# Shaping a minibinder for a Marinomonas head decoration protein

The target is a head decoration protein from Marinomonas.

Target sequence: MTEVYQKQNIPTTAGSEPTTFANGQVTSGVTCPKLTPLALRTADSQIVVWEPAGSGGAEKALFLSAMAMDTTAGAAQKEVIKGGYFNEAAINWPDGMTAVQKAAAFAGTPISHSVVR

Starting binder: DNDILRMQQIKDYFDNNILDPIFDPLEDRIDRARAAAGGGDAALAAFFQRLQNRLLDFRRRVRQRFYDYVERYFEEERRRRQ

All structures and effects here are computed predictions, with no experimental confirmation.

## 1. Position 12

Problem: What does D12L do in the binder's first helix?

Solution: Computed binding goes down sharply. Asp12 hydrogen-bonds to target Thr12, including its backbone. Leucine's side chain cannot form such bonds, which probably explains why the variant is not reliably docked.

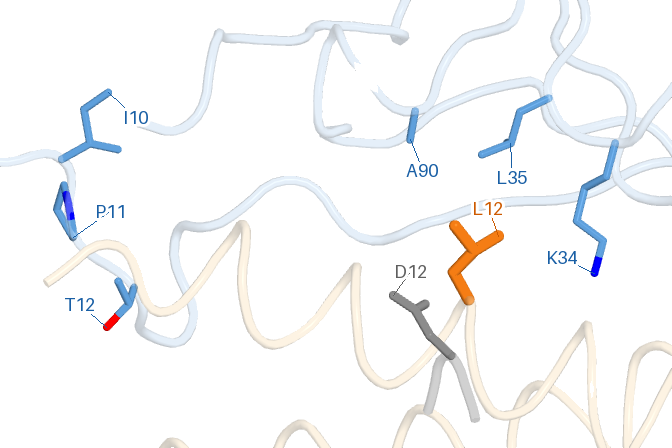
D12L near target Pro11, Thr12 and Lys34, with the old side chain gray, the new one orange and target residues blue. Dashes in these pictures mark polar contacts in a single prediction; the text goes by what most predictions agree on, which may be fewer bonds.

## 2. Positions 35, 53 and 59

Problem: How do A35L, N53D and R59H fare together?

Solution: The predicted effect is strongly negative. In the incumbent, the best design so far, Ala35 rests against target Ala73, Asn53 grazes Gln77 and Arg59 lies on Met67. The variant's placement is uncertain, and no single replacement can be blamed.

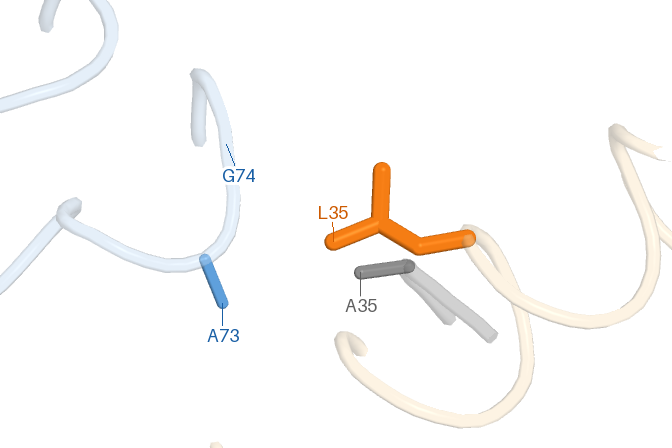
A35L beside target Ala73 and Gly74.

## 3. Position 31

Problem: Does the conservative D31E matter?

Solution: The variant is far less likely to bind, by the model. Asp31 only brushes target Asp70, Ala76 and Lys78, and glutamate keeps its charge. These contacts do not explain why docking becomes unreliable.

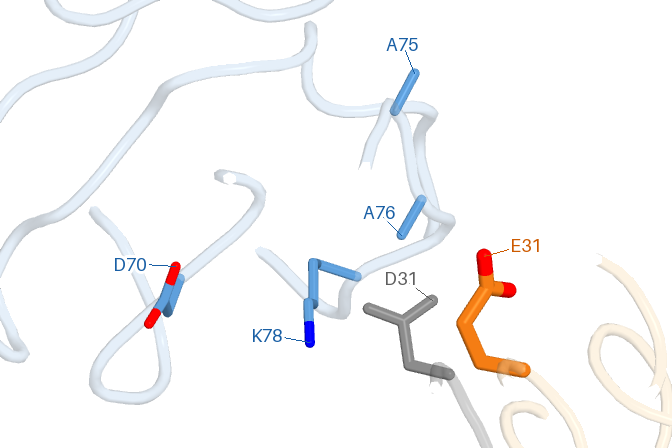
D31E near target Asp70, Ala76 and Lys78.

## 4. Positions 12, 27 and 31

Problem: What follows from D12F, E27Q and D31M?

Solution: The trio is predicted to be very harmful. No dependable complex emerges, plausibly because the new side chains can supply neither Asp12's hydrogen bonds to target Thr12 nor Glu27's salt bridge to Lys78.

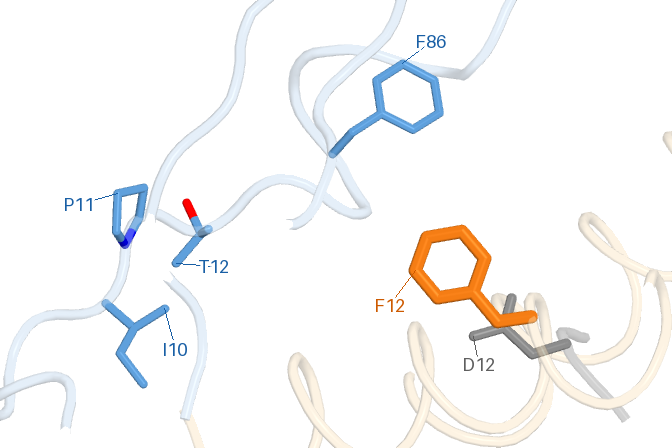
D12F near target Pro11, Thr12 and Phe86.

## 5. Position 53

Problem: What does N53D do alone?

Solution: Computed binding drops steeply, so this replacement could suffice to explain variant 2. Asn53, in the second helix, only skims target Gln77. Gaining a charge or losing a hydrogen-bond donor may matter, but the contacts leave the cause open.

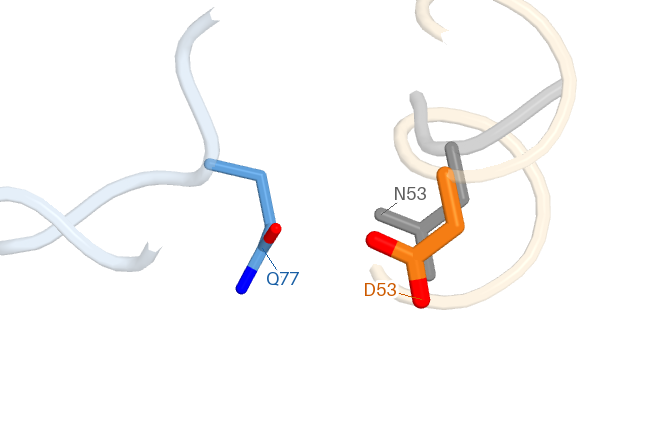
N53D beside target Gln77.

## 6. Position 16

Problem: How does N16K fare?

Solution: The predicted effect is negative. Asn16 sits at the edge of target Lys34, so a lysine here may bring two positive charges together. The variant's position is too uncertain to confirm this.

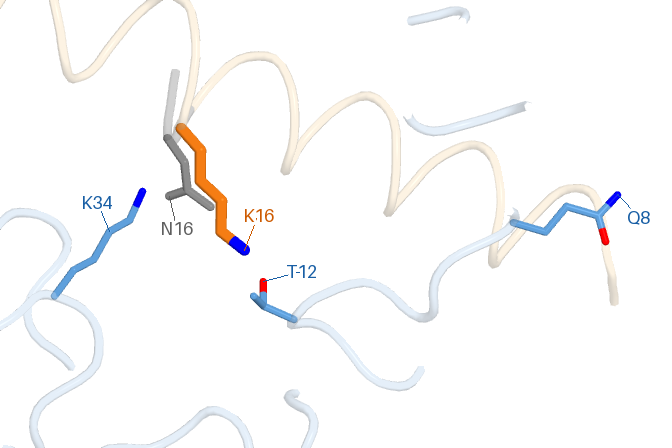
N16K near target Gln8, Thr12 and Lys34.

## 7. Position 61

Problem: What comes of R61A in the second helix?

Solution: Computed binding goes up, and this variant becomes the incumbent. Neither arginine nor alanine here holds a steady target contact, so the benefit is presumably indirect. Neighboring Arg60 gains a salt bridge to target Glu79, while the binder's Asp15 loses its bridge to Lys34.

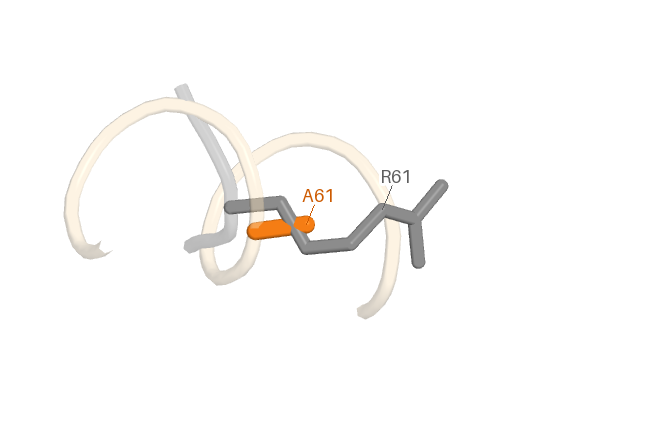
R61A, with no target residue close enough to draw.

## 8. Positions 57, 58 and 59

Problem: What happens with D57N, F58L and R59M?

Solution: Binding becomes much less likely, by the model. Asp57 hydrogen-bonds to target Asn23 and Arg59 leans on Met67, while Phe58 has no lasting target partner and may support the binder's fold. With no trustworthy docking, the cause stays unresolved.

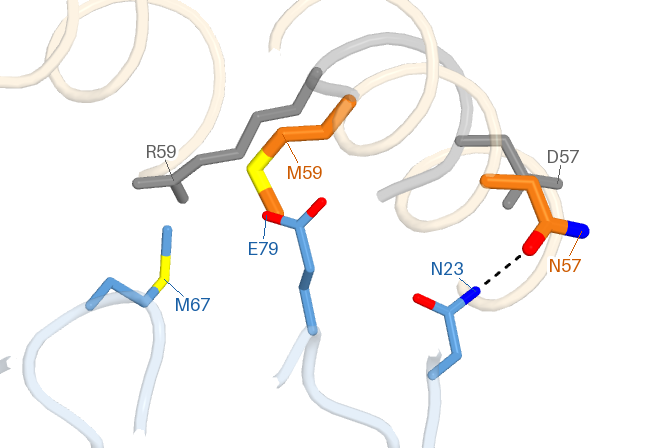
R59M and D57N near target Asn23, Met67 and Glu79.

## 9. Positions 5 and 57

Problem: How does L5Y pair with D57N?

Solution: The pair is predicted to be helpful and carries forward. Asn57 keeps the hydrogen bond to target Asn23, so that bond needs no charge. Tyr5 does not hold Leu5's contact with target Pro11 in this structure, leaving the gain unexplained. Variant 8's loss now points toward F58L or R59M.

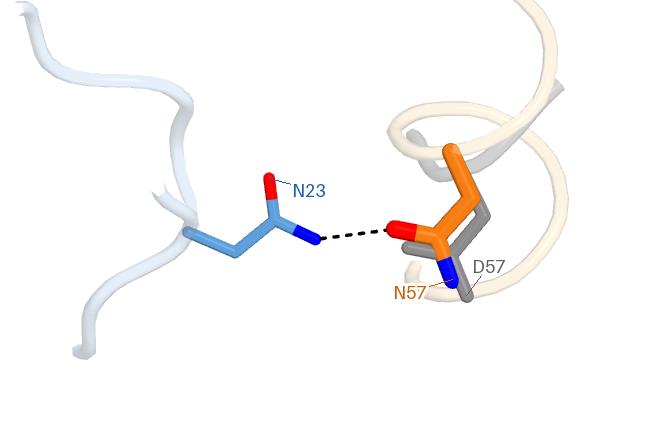
D57N beside target Asn23.

## 10. Positions 56 and 57

Problem: What do L56N and N57D do?

Solution: Computed binding falls a long way, and docking turns uncertain. Leu56 nestles among target Asn23, Met67, Gln77 and Lys78, whose carbon-rich portions should suit leucine better than polar asparagine. Earlier incumbents tolerate Asp57, making L56N the likelier cause.

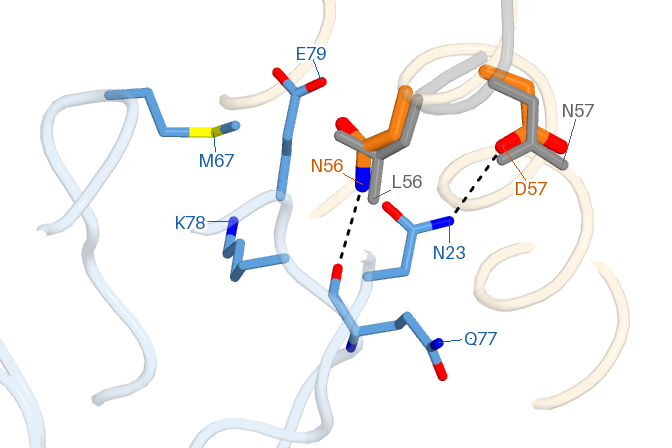
L56N and N57D near target Asn23, Met67, Gln77 and Lys78.

## 11. Positions 24, 31 and 59

Problem: What is the effect of D24I, D31I and R59I?

Solution: It is predicted to be strongly negative, with no reliable placement. Asp24 has no steady partner, Asp31 lies lightly by target Lys78, and Arg59 now just grazes Met67. Three branched hydrophobic residues may strain the helices, but the contacts offer little explanation.

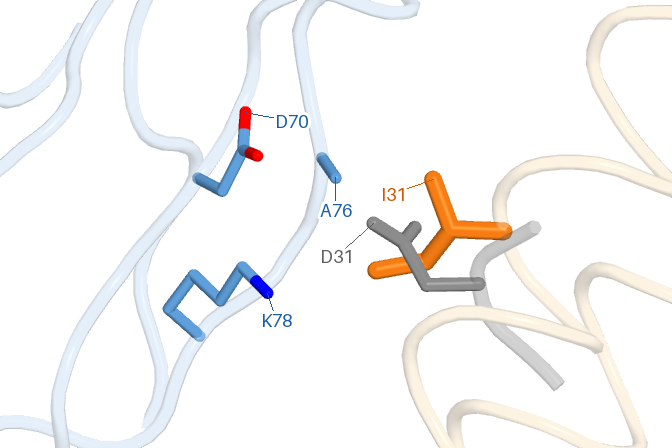
D31I near target Asp70, Ala76 and Lys78.

## 12. Positions 15 and 49

Problem: How do D15R and Q49N fare?

Solution: The model makes binding far less likely. Asp15 only brushes target Lys34, whereas Arg15 hydrogen-bonds to Thr19 and lies against Phe21. Position 49 stays peripheral. The binder shifts: Asp31 gains a bridge to target Lys78, but Ile4 leaves Gly15 and Ser16, and Gln8 loses the Thr13 backbone. Those losses may outweigh the gains.

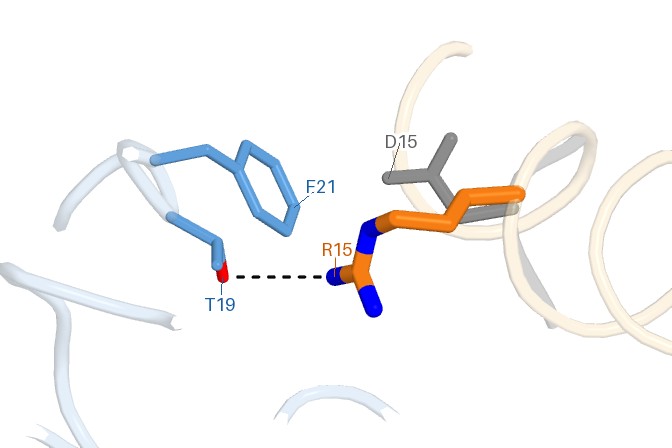
D15R near target Thr19 and Phe21, with the old binder laid onto the new pose.

## 13. Positions 8 and 53

Problem: What results from Q8Y with N53H?

Solution: A large drop in computed binding. The binder's Gln8 hydrogen-bonds to the backbone of target Thr13 and Gly15, an arrangement a bulky ring is unlikely to reproduce. Position 53 is already known to be sensitive, so either replacement could unsettle the docking.

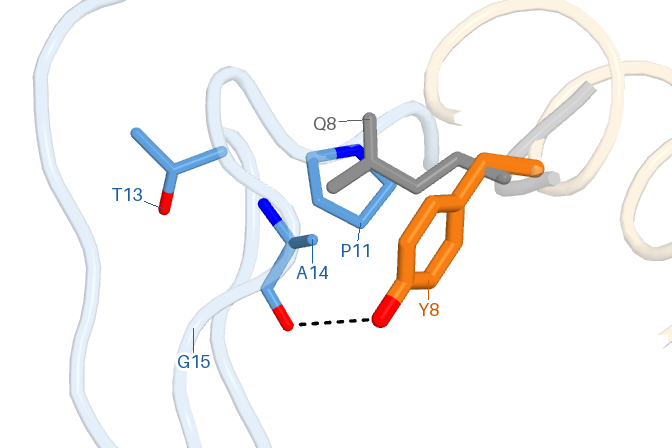
Q8Y near target Pro11, Thr13 and Gly15.

## 14. Positions 31 and 56

Problem: How do D31V and L56I compare with the incumbent?

Solution: They are predicted to be harmful. Val31 settles against target Ala76, while Ile56 keeps Gln77 and Lys78 but trades Asn23 and Met67 for Glu79, suggesting that shape matters alongside hydrophobicity. The binder's Ile4 and Gln8 also lose contacts with the target's Thr13–Ser16 loop.

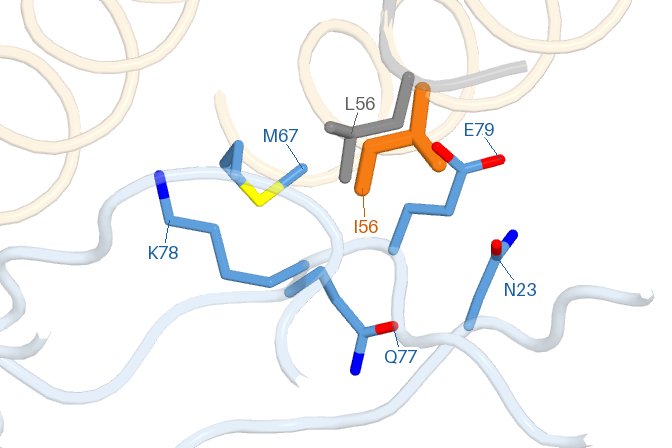
L56I among target Asn23, Met67, Gln77, Lys78 and Glu79.

## 15. Positions 4, 20 and 32

Problem: What do I4W, D20S and R32W bring?

Solution: Computed binding goes far down. Ile4 touches target Gly15 and Ser16, while Trp4 spreads over Pro11, Thr13–Gly15 and Val116. Ser20 gives up the bridge to Lys34, though Asp15 regains one, and Trp32 stays marginal. The binder moves, and its Gln8 loses the backbone hydrogen bonds, which broader packing apparently cannot offset.

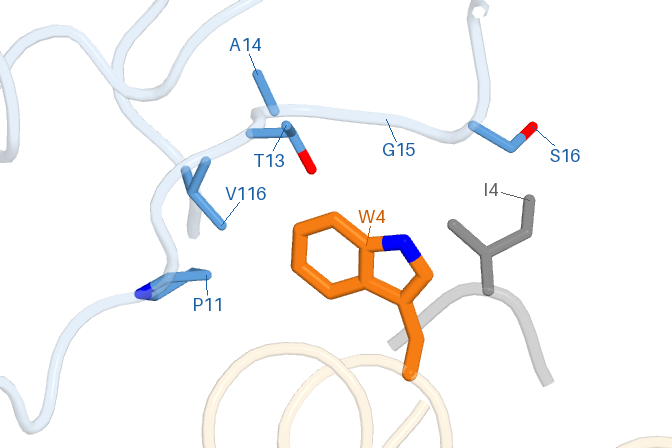
I4W near target Pro11, Gly15, Ser16 and Val116.

## 16. Positions 56 and 60

Problem: What happens with L56G and R60W?

Solution: The predicted effect is heavily negative, leaving no credible docking. Glycine removes Leu56's packing and tends to weaken helices. Arg60 lies on target Phe21, hydrogen-bonds to Asn23 and pairs with Glu79, a charge pairing tryptophan cannot offer. Both losses may contribute.

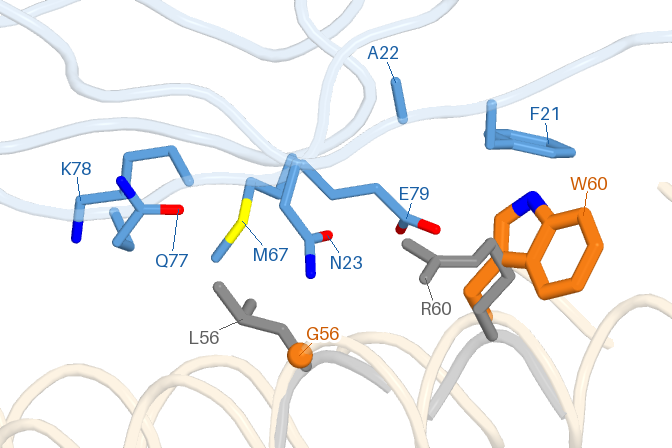
R60W and L56G near target Phe21, Asn23, Met67 and Glu79, with the variant laid onto the earlier pose.

## 17. Positions 8, 9 and 16

Problem: How do Q8N, Q9L and N16D fare?

Solution: This variant is more likely to bind, by the model, and becomes the incumbent. Asn8 keeps the hydrogen bonds to target Thr13 and Gly15 and adds packing against Pro11. Leu9 covers target Asn9, Ile10 and Pro11, where glutamine had no steady contact. Asp16 forms a salt bridge with Lys34, fitting the charge argument from variant 6. The binder's Asn53 also engages Asn23 and Gln77. No replacement can take sole credit.

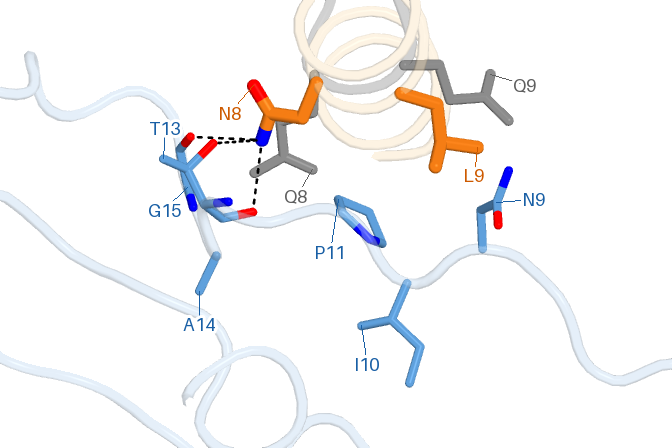
Q8N and Q9L along target Asn9, Ile10, Pro11, Thr13 and Gly15.

## 18. Positions 5, 24 and 63

Problem: What follows from Y5Q, D24Y and R63E?

Solution: Computed binding declines steeply, and placement becomes doubtful. Tyr5 by now rests on target Pro11, and Asp24 grazes Met67. Arg63 lies on Phe21 and pairs with Glu79, so reversing its charge is a plausible cause, though not an isolated one.

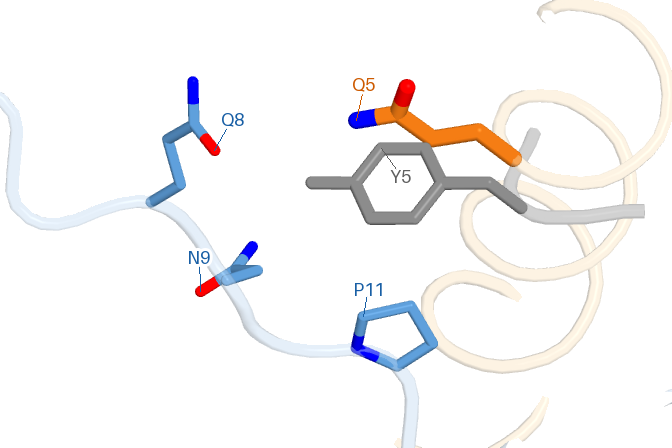
Y5Q near target Gln8, Asn9 and Pro11, with the variant laid onto the earlier pose.

## 19. Positions 13 and 34

Problem: What do Y13W and R34A do?

Solution: They are predicted to be helpful, and both are kept. Position 13 has no steady target contact either way, and Ala34 gives up a hydrogen bond to the backbone of target Ala75. The gain looks indirect: Asp31 now pairs with target Lys78, Gln52 meets Ala76, and Ile4 reaches Ser16.

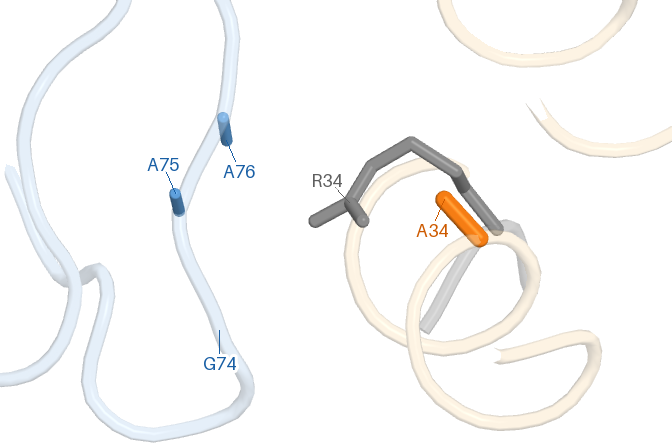
R34A near target Gly74, Ala75 and Ala76.

## What this target wants

Variant 19 is the best overall, with a confidently modelled interface and far better predicted binding than the start. It carries L5Y, Q8N, Q9L, Y13W, N16D, R34A, D57N and R61A.

Final sequence: DNDIYRMNLIKDWFDDNILDPIFDPLEDRIDRAAAAAGGGDAALAAFFQRLQNRLLNFRRAVRQRFYDYVERYFEEERRRRQ

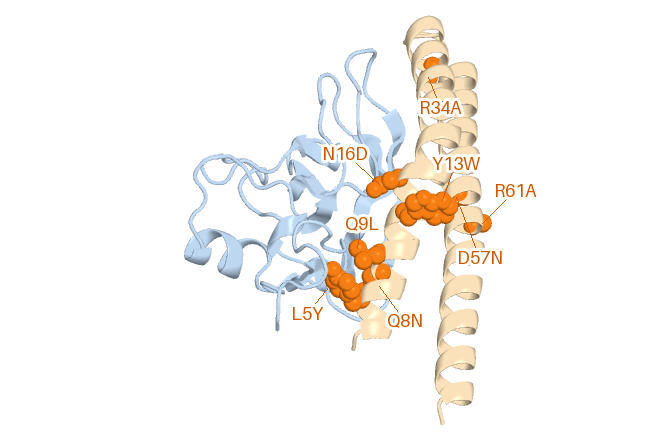
The final complex, with the target pale blue, the binder pale orange and side chains that differ from the start as orange spheres.

On the first helix, the predictions favor nonpolar surfaces at positions 4, 5 and 9 against the target's Asn9–Ser16 loop, with an amide at 8 and aspartate at 12 to hydrogen-bond to its backbone. Aspartates at 16 and 20 complement target Lys34, and another at 31 meets Lys78.

On the second helix, they favor leucine at 56 against target Met67, Gln77 and Lys78, asparagines at 53 and 57 for Asn23, and arginines at 60 and 63 for Phe21 and Glu79. Arg59 adds packing against Met67.

They disfavor leucine at 12, lysine at 16, glutamate at 31 and aspartate at 53, each tested alone. Combined replacements also suggest avoiding bulky rings at 4 and 8, a positive charge at 15, and the loss of Leu56, Arg60 or Arg63.